TsaE is a bacterial protein that helps make threonylcarbamoyladenosine, a modified nucleoside in tRNA. The site considered here is a β-strand on its surface, together with the neighbouring loops and a short stretch of helix. The binder is an 82-residue miniprotein. All structures here are predictions, and the verdicts on binding are computed from them, not measured.

Target sequence: MIQITTRSADETLELGEKIGARLIAGDLILLFGDLGAGKTCLTQGICQGVGLEKEAYIRSPTFTLINEYHAKIPIFHVDLYRLEEEAEIINLGLEEIIYSPAVTIIEWSEKLKSEKNSNEFKYGIQDRLEIHISSKNETLREFTLLPVNLSPREPSLFPLL

Starting binder: QKEKFELSFENFKLEFIIDKKRRKALLIITVFHGGKYMRQRALVSFKNPDLPPEGIVEEILSKKKYRDFIEEVKKEQLNILR

Predicted structure:
């Protein structure tokens, strides 16, 4: 578990770039935090760190659930904010995406928690990087990085954080 | 069990996977250029579940917010793919 504080959107983007540079195909990143905490800014940085040119990042149209981007490996950006009914529609692609040879980043991952056990996730998710984001004030953001079931890679993910 | 409807054009495709019970559809936008593609999936809403798939799609596309969204996606993704 690693805890990092940023003081601006630029620092959050830079943190995302450092994380993204260490990701490989198949990695799943789950983001947790309140509205406005910095999930989208961090996601943009992560995409850039994987190798996506910043002009290629499409971060808002309002209705988008899943964006598929192409860097040197595929990137899926999933935003579950607007998801009210997660059943059959989301099953059409999300499980396949989670287990694909891509970098998958899921905002609002609270919505993936198992209804039976809040310590477990839907779709049998095991291997993941969890990032918990809290806003301390208008400019300060605190990031708690929790690699889960990623040994032996855990030291290589955060060598200089 | 889910009803599907597709609109294909030269450089993009719209696919609708319709859930009448929830009055929602999964809209899949695929943009093509030069043998490459980009794809977005969005959740959209409609009011009239008793219409056939064509009618439901017409209702969805009658809403400016969804037309504007589709045009924005097409423009951005074509610029990236060129």
């Amino acid at each position: 578990m690693i805890q990092i504080t940023t003081r601006s959107a630029d620092e959050t983007l830079e943190l995302g770039e450092k994380i993204g540079a260490r990701l490989i195909a198949g990695d799943l990143i789950l983001l947790f935090g309140d509205l406005g905490a910095g999930k989208t800014c961090l996601t943009q940085g992560i995409c850039q760190g994987v190798g996506l040119e910043k002009e290629a990042y499409i971060r808002s149209p309002t209705f988008t659930l899943i964006n598929e981007y192409h860097a040197k490996i595929p990137i899926f950006h999933v935003d579950l904010y607007r998801l009210e009914e997660e059943a059959e529609i989301i099953n059409l692609g999300l499980e396949e995406i989670i287990y694909s040879p891509a970098v998958t980043i899921i905002e609002w991952s609270e919505k993936l928690k198992s209804e039976k056990n809040s310590n477990e996730f839907k779709y049998g998710i095991q291997d993941r990087l969890e990032i918990h984001i809290s806003s301390k004030n208008e400019t300060l953001r605190e990031f708690t990085l929790l690699p889960v079931n990623l040994s032996p890679r855990e030291p290589s993910l955060f060598p200089l954080l | 069990q889910k009803e599907k409807f597709e609109l294909s054009f030269e450089n993009f495709k719209l696919e609708f996977i319709i859930d009448k019970k929830r009055r929602k559809a999964l809209l899949i936008i695929t943009v093509f250029h030069g043998g490459k593609y980009m794809r977005q999936r969005a959740l959209v809403s409609f009011k009239n579940p008793d219409l056939p798939p064509e009618g439901i799609v017409e209702e969805i596309l009658s809403k400016k917010k969804y037309r504007d969204f589709i045009e924005e996606v097409k423009k951005e993704q074509l610029n990236i793919l060129r």

At the outset, the binder's fourth strand pairs with the target's L65 to E68, while its second helix lies across the target loop carrying P61 and F63. Mutations are always in the binder, and each design is compared with the working design, the best so far.

The first design makes R22I, in a loop where the arginine only grazes the target's E85, A87 and E88. It ranks better and becomes the working design. The isoleucine settles against target A87, whose small nonpolar surface probably suits a compact hydrophobic partner better than a long, flexible one.

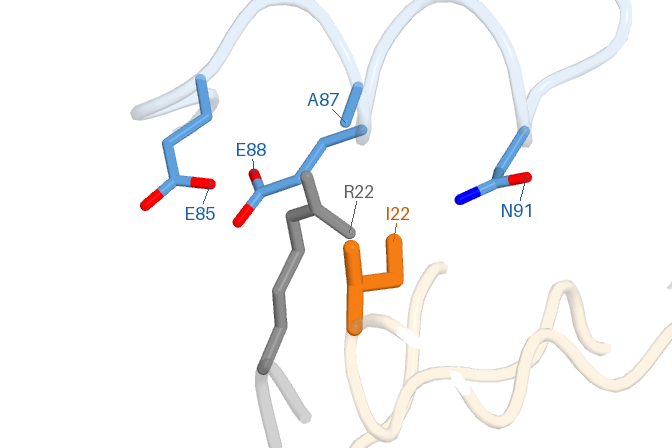
R22I beside target E85, A87, E88 and N91, with the old side chain in gray, the new one in orange and target residues in blue. Throughout, dashed lines are the polar contacts of just the one model drawn; only those that persist from model to model count as bonds in the text.

Next come Q40V, F69W and I80F. On the pairing strand, Q40 hydrogen-bonds to target T64 and N67; on the helix, F69 touches target P61, F63 and T64, and I80 meets target A56 and I58. Predicted affinity is higher, and all three are kept. The valine holds both neighbours without hydrogen bonds, the tryptophan adds a bond to T64, and the phenylalanine rests on A56. Valine's preference for strands or the new bond could be helping, but the effects can't be separated.

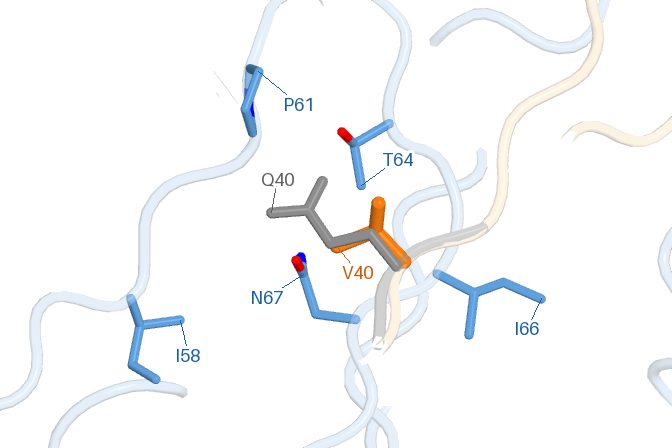
Q40V with target I58, P61, T64, I66 and N67.

Y66L, E72M and F80V alter three helix residues that touch target F63, P61 and A56, respectively. This design comes out behind in the prediction and is dropped. The leucine and valine keep their partners, but the methionine only brushes target S60, and binder W69 loses its hydrogen bond. Trading away two aromatic rings may loosen the helix's fit.

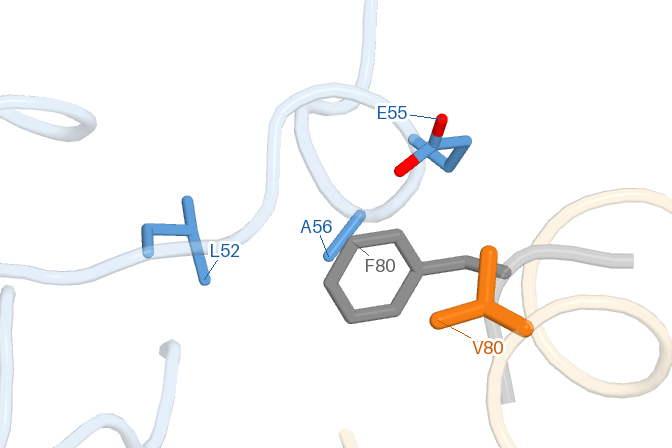
F80V near target L52, E55 and A56.

Another design combines Y37F, Y66I and F80W. Binder Y37, on the pairing strand, hydrogen-bonds to target E68 and H70, while Y66 and F80 sit against target F63 and A56. It ranks worse. The tryptophan reaches further, to target L52 and E55, and the isoleucine still meets F63, but position 37 forfeits its hydrogen bonds along with its hydroxyl, one plausible cost.

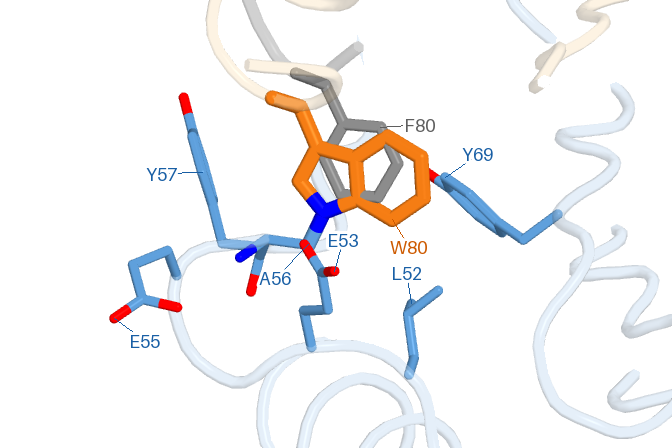
F80W among target L52, E55, A56 and Y69.

L43F and K65E change a strand leucine nestled among target L65, E88 and L92, and a helix lysine lying against target F63. Predicted affinity is far lower. The phenylalanine exchanges L92 for target N91, and the glutamate still touches F63. Either an awkward ring or the reversed charge could be responsible.

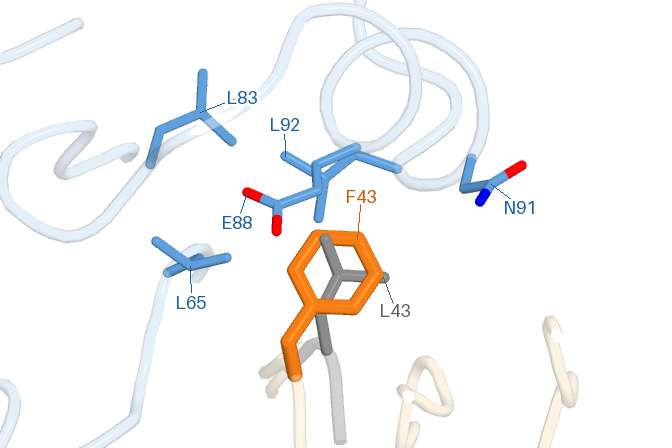
L43F with target L65, L83, E88, N91 and L92.

W69Y, E76L and Q77S all fall on the helix. W69 covers target P61, F63 and T64, E76 hardly reaches P61, and Q77 has no lasting contact. The predicted effect is positive, so this becomes the working design. The tyrosine preserves the tryptophan's contacts, including the hydrogen bond to T64, the leucine rests on P61, and the serine stays clear. Binder F80 also picks up the target's Y69. Better nonpolar coverage may explain the gain.

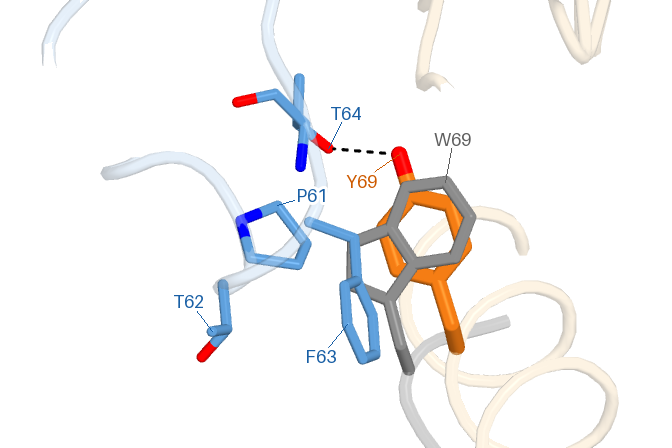
W69Y against target P61, T62, F63 and T64.

R41Y arrives with K74F. R41 pairs through its backbone with target L65 and I66, touches target I66 and I97, and forms a salt bridge with target E68; K74, on the helix, has no steady partner. By the model, this design is more likely to bind, and both mutations carry forward. The tyrosine keeps the pairing, lies over I66 and hydrogen-bonds to E68, plausibly suiting a spot that is both greasy and polar. F74 stays off the target, though it could contribute indirectly.

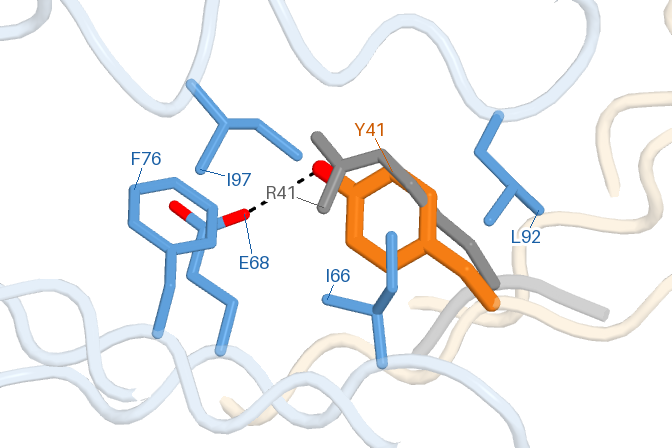
R41Y with target I66, E68, F76, L92 and I97.

A42S adds a hydroxyl to a strand residue that touches target F63. The design ranks about the same, and the alanine stays. Serine makes the same contact, so either small side chain seems to fit.

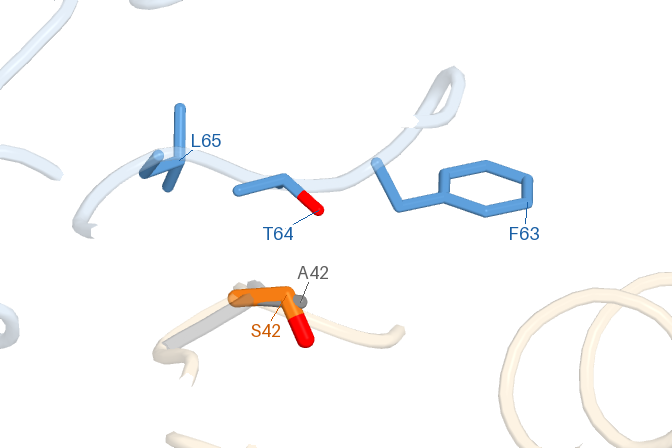
A42S beside target F63, T64 and L65.

L43M, Y69E and F80V follow. In the working design, L43 touches target E88, binder Y69 covers target P61 and F63 and hydrogen-bonds to T64, and F80 meets the target's L52 and Y69. The predicted effect is negative. Although the methionine adds target L92, the glutamate loses T64 and the valine reaches only target A56. The two missing rings are reasonable suspects.

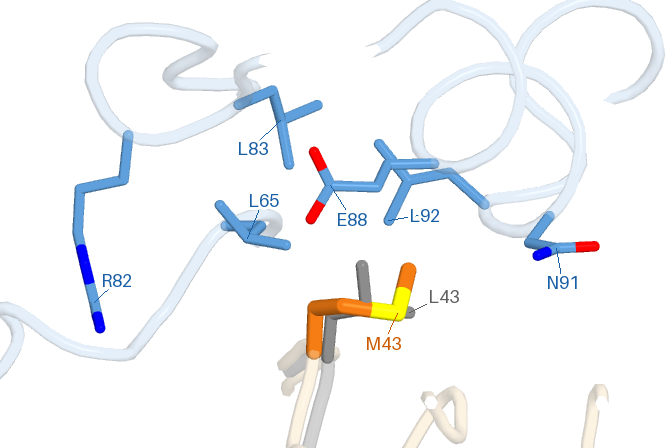
L43M among target L65, L83, E88, N91 and L92.

L43I, on its own, swaps the leucine beside target E88 for its isomer. It ranks worse. The isoleucine meets target E86 instead, and binder K2 and D19 lose their hydrogen bonds to target N91. Branching close to the backbone apparently disturbs the fit against the target's helix.

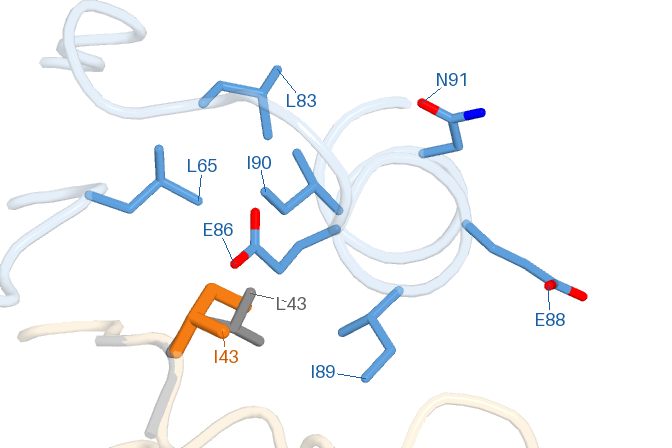
L43I near target L65, E86, E88, I89 and N91.

With Y41T and F80Q, the mutations fall on the ring that meets target I66 and E68 and the ring that meets the target's L52 and Y69. Predicted affinity is lower. The threonine retains strand pairing and I66 but loses the bond to E68, and the glutamine touches only target A56. Backbone pairing probably needs support from side chains with more surface and reach.

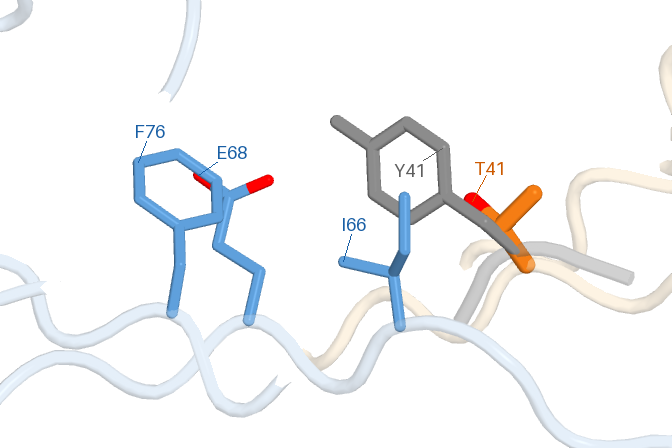
Y41T with target I66, E68 and F76.

G35R, K36L and M38Y cluster where the pairing strand begins. G35 skims target H70, K36 leans on it, and M38 touches the target's N67 and Y69. The trio comes out behind in the prediction. The arginine also just skims H70 and the leucine maintains contact, while the tyrosine adds target I58 and a hydrogen bond to N67. However, binder Y37 and Y69 lose backbone hydrogen bonds with target H70 and T64, so local gains may come at the expense of the wider fit.

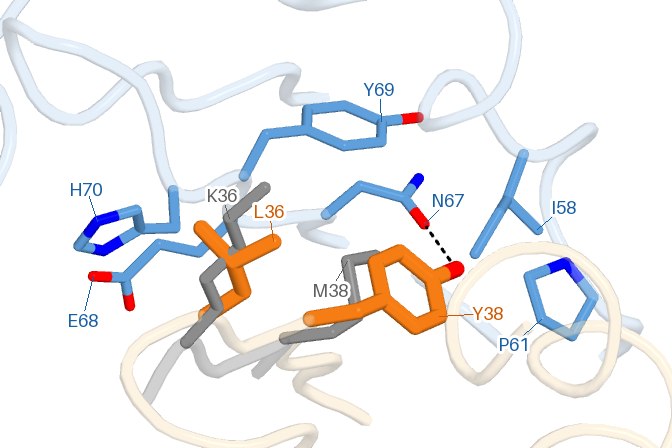
M38Y and K36L with target I58, N67, Y69 and H70.

A42S and L43F now appear together, at the neighbours touching target F63 and E88. The model makes this design less likely to bind. The serine keeps F63, and the phenylalanine spreads over target L65, L83, E88, N91 and L92. Since A42S alone was neutral, the ring is the likelier cause: touching more residues need not mean fitting well.

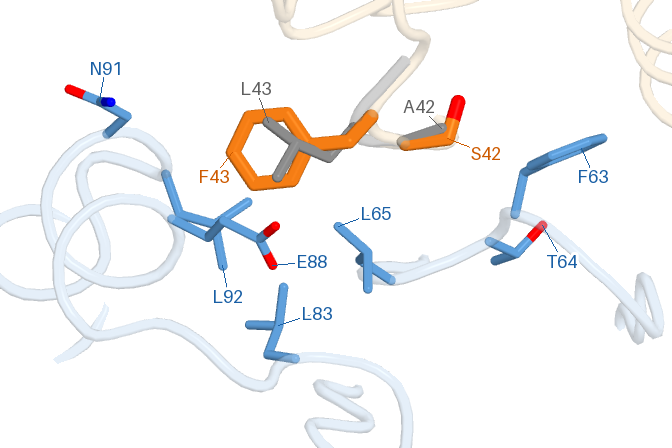
L43F and A42S with target F63, L65, L83, E88, N91 and L92.

K36Q replaces the lysine resting on target H70. It ranks far worse. The glutamine finds no steady partner, and binder L26 loses target L92. The lysine's long aliphatic stem, or its charge near acidic target residues, may matter, though the contacts don't fully explain so large a drop.

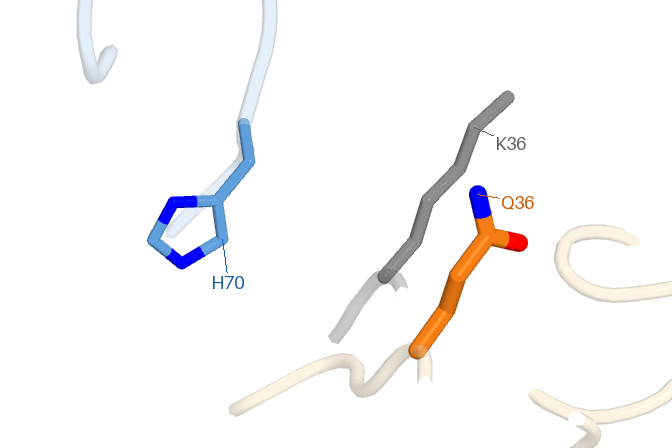
K36Q beside target H70.

Y69R changes the binder tyrosine that spans target P61, F63 and T64. The predicted effect is strongly negative. Arginine retains only F63, losing P61 and the hydrogen bonds to T64. Together with the earlier glutamate, this suggests that the loop favors a flat ring over a flexible, charged chain.

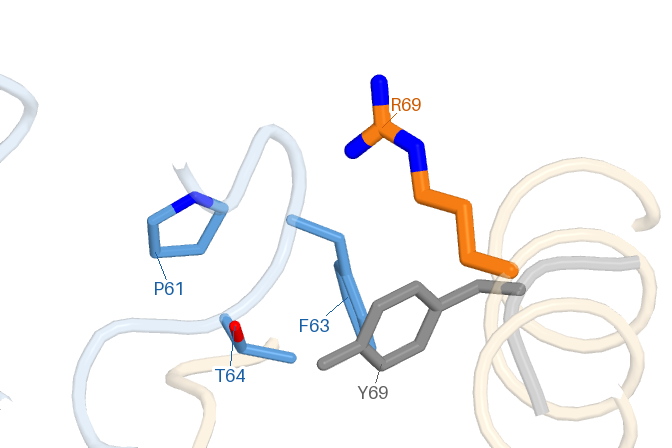
Y69R with target P61, F63 and T64.

L76R puts a charge on the helix where leucine touches target Y57 and P61. Predicted affinity is essentially unchanged, and the leucine is retained. Arginine gives up P61 but still lies against Y57, perhaps using its stem as a nonpolar surface.

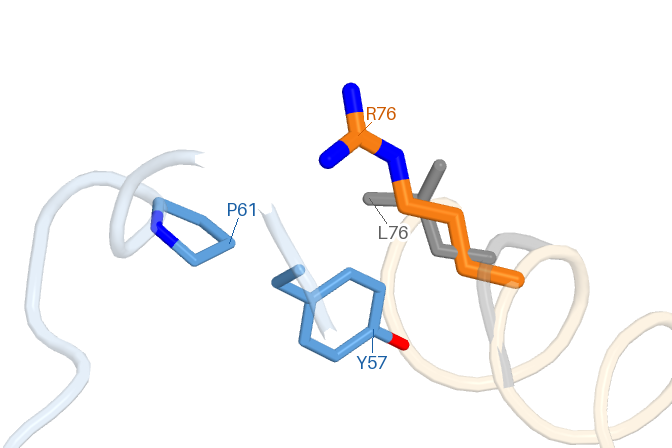
L76R near target Y57 and P61.

Then come R39H, L43Y and Y66I. R39 pairs with the backbone of target E68 and forms a salt bridge to its side chain, while L43 and Y66 touch target E88 and F63. The design is much less likely to bind, by the model. Its placement on the target is too uncertain to read contacts from. Removing the salt bridge and adding a ring at 43 could both hurt, but no single mutation can be blamed.

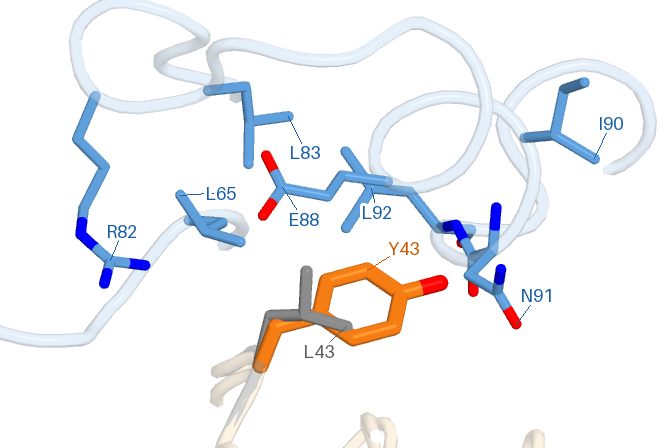
L43Y, with the variant laid onto the earlier design's pose, near target L65, L83, E88, N91 and L92.

I22V, L76V and F80G each shrink a side chain. I22 touches target A87, L76 touches target Y57 and P61, and F80 touches the target's L52 and Y69. The result ranks worse, and the binder shifts position. V22 has no stable contact, V76 moves to target A56 and I58, G80 scarcely meets A56, and the hydrogen bonds to target N91 disappear. The larger side chains probably helped seat the binder at both edges of the site.

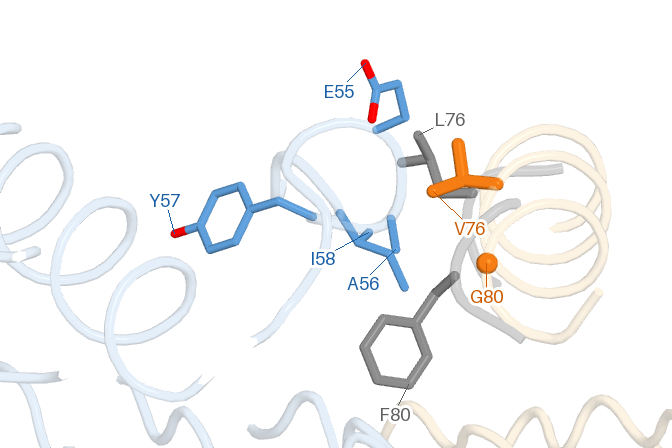
L76V and F80G, with the old binder laid onto the new pose, near target E55, A56, Y57 and I58.

The best design overall is therefore the one completed by R41Y and K74F. Relative to the start, it carries R22I, Q40V, R41Y, F69Y, K74F, E76L, Q77S and I80F. It ranks far better than the starting binder, and its interface is predicted with confidence.

Final binder: QKEKFELSFENFKLEFIIDKKIRKALLIITVFHGGKYMRVYALVSFKNPDLPPEGIVEEILSKKKYRDYIEEVFKLSLNFLR

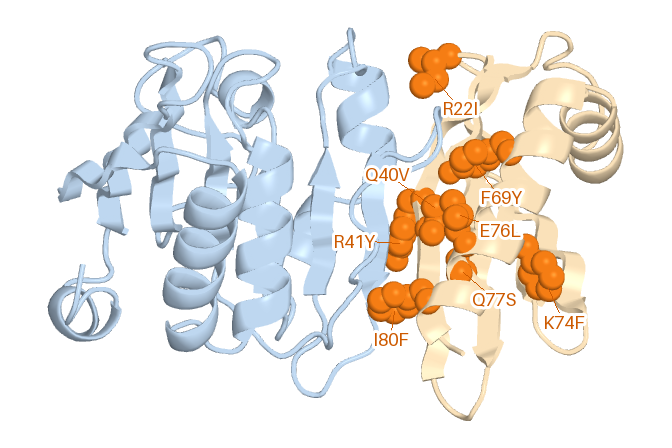
The final complex, with the target in pale blue, the binder in pale orange and side chains that differ from the start as orange spheres.

For this target, the predictions favor a binder strand paired with target L65 to E68 and supported by well-matched side chains. Lysine at binder position 36 rests on target H70, and Y37, R39 and Y41 offer polar partners to target E68. Valine at 40 and a small residue at 42 fit beside them. At 43, leucine is preferred: isoleucine ranks worse, as does every design with methionine or a ring there.

On the binder's helix, the predictions favor an aromatic residue at 69 that can cover target P61 and F63 while hydrogen-bonding to T64. The best design also keeps Y66 against target F63 and F80 against the target's L52 and Y69, though neither was tested alone. Position 76 tolerates leucine or arginine, and isoleucine at 22 suits target A87. The clearest things to avoid are glutamine at 36, a charged chain at 69 and a reshaped side chain at 43, even when it touches more of the target.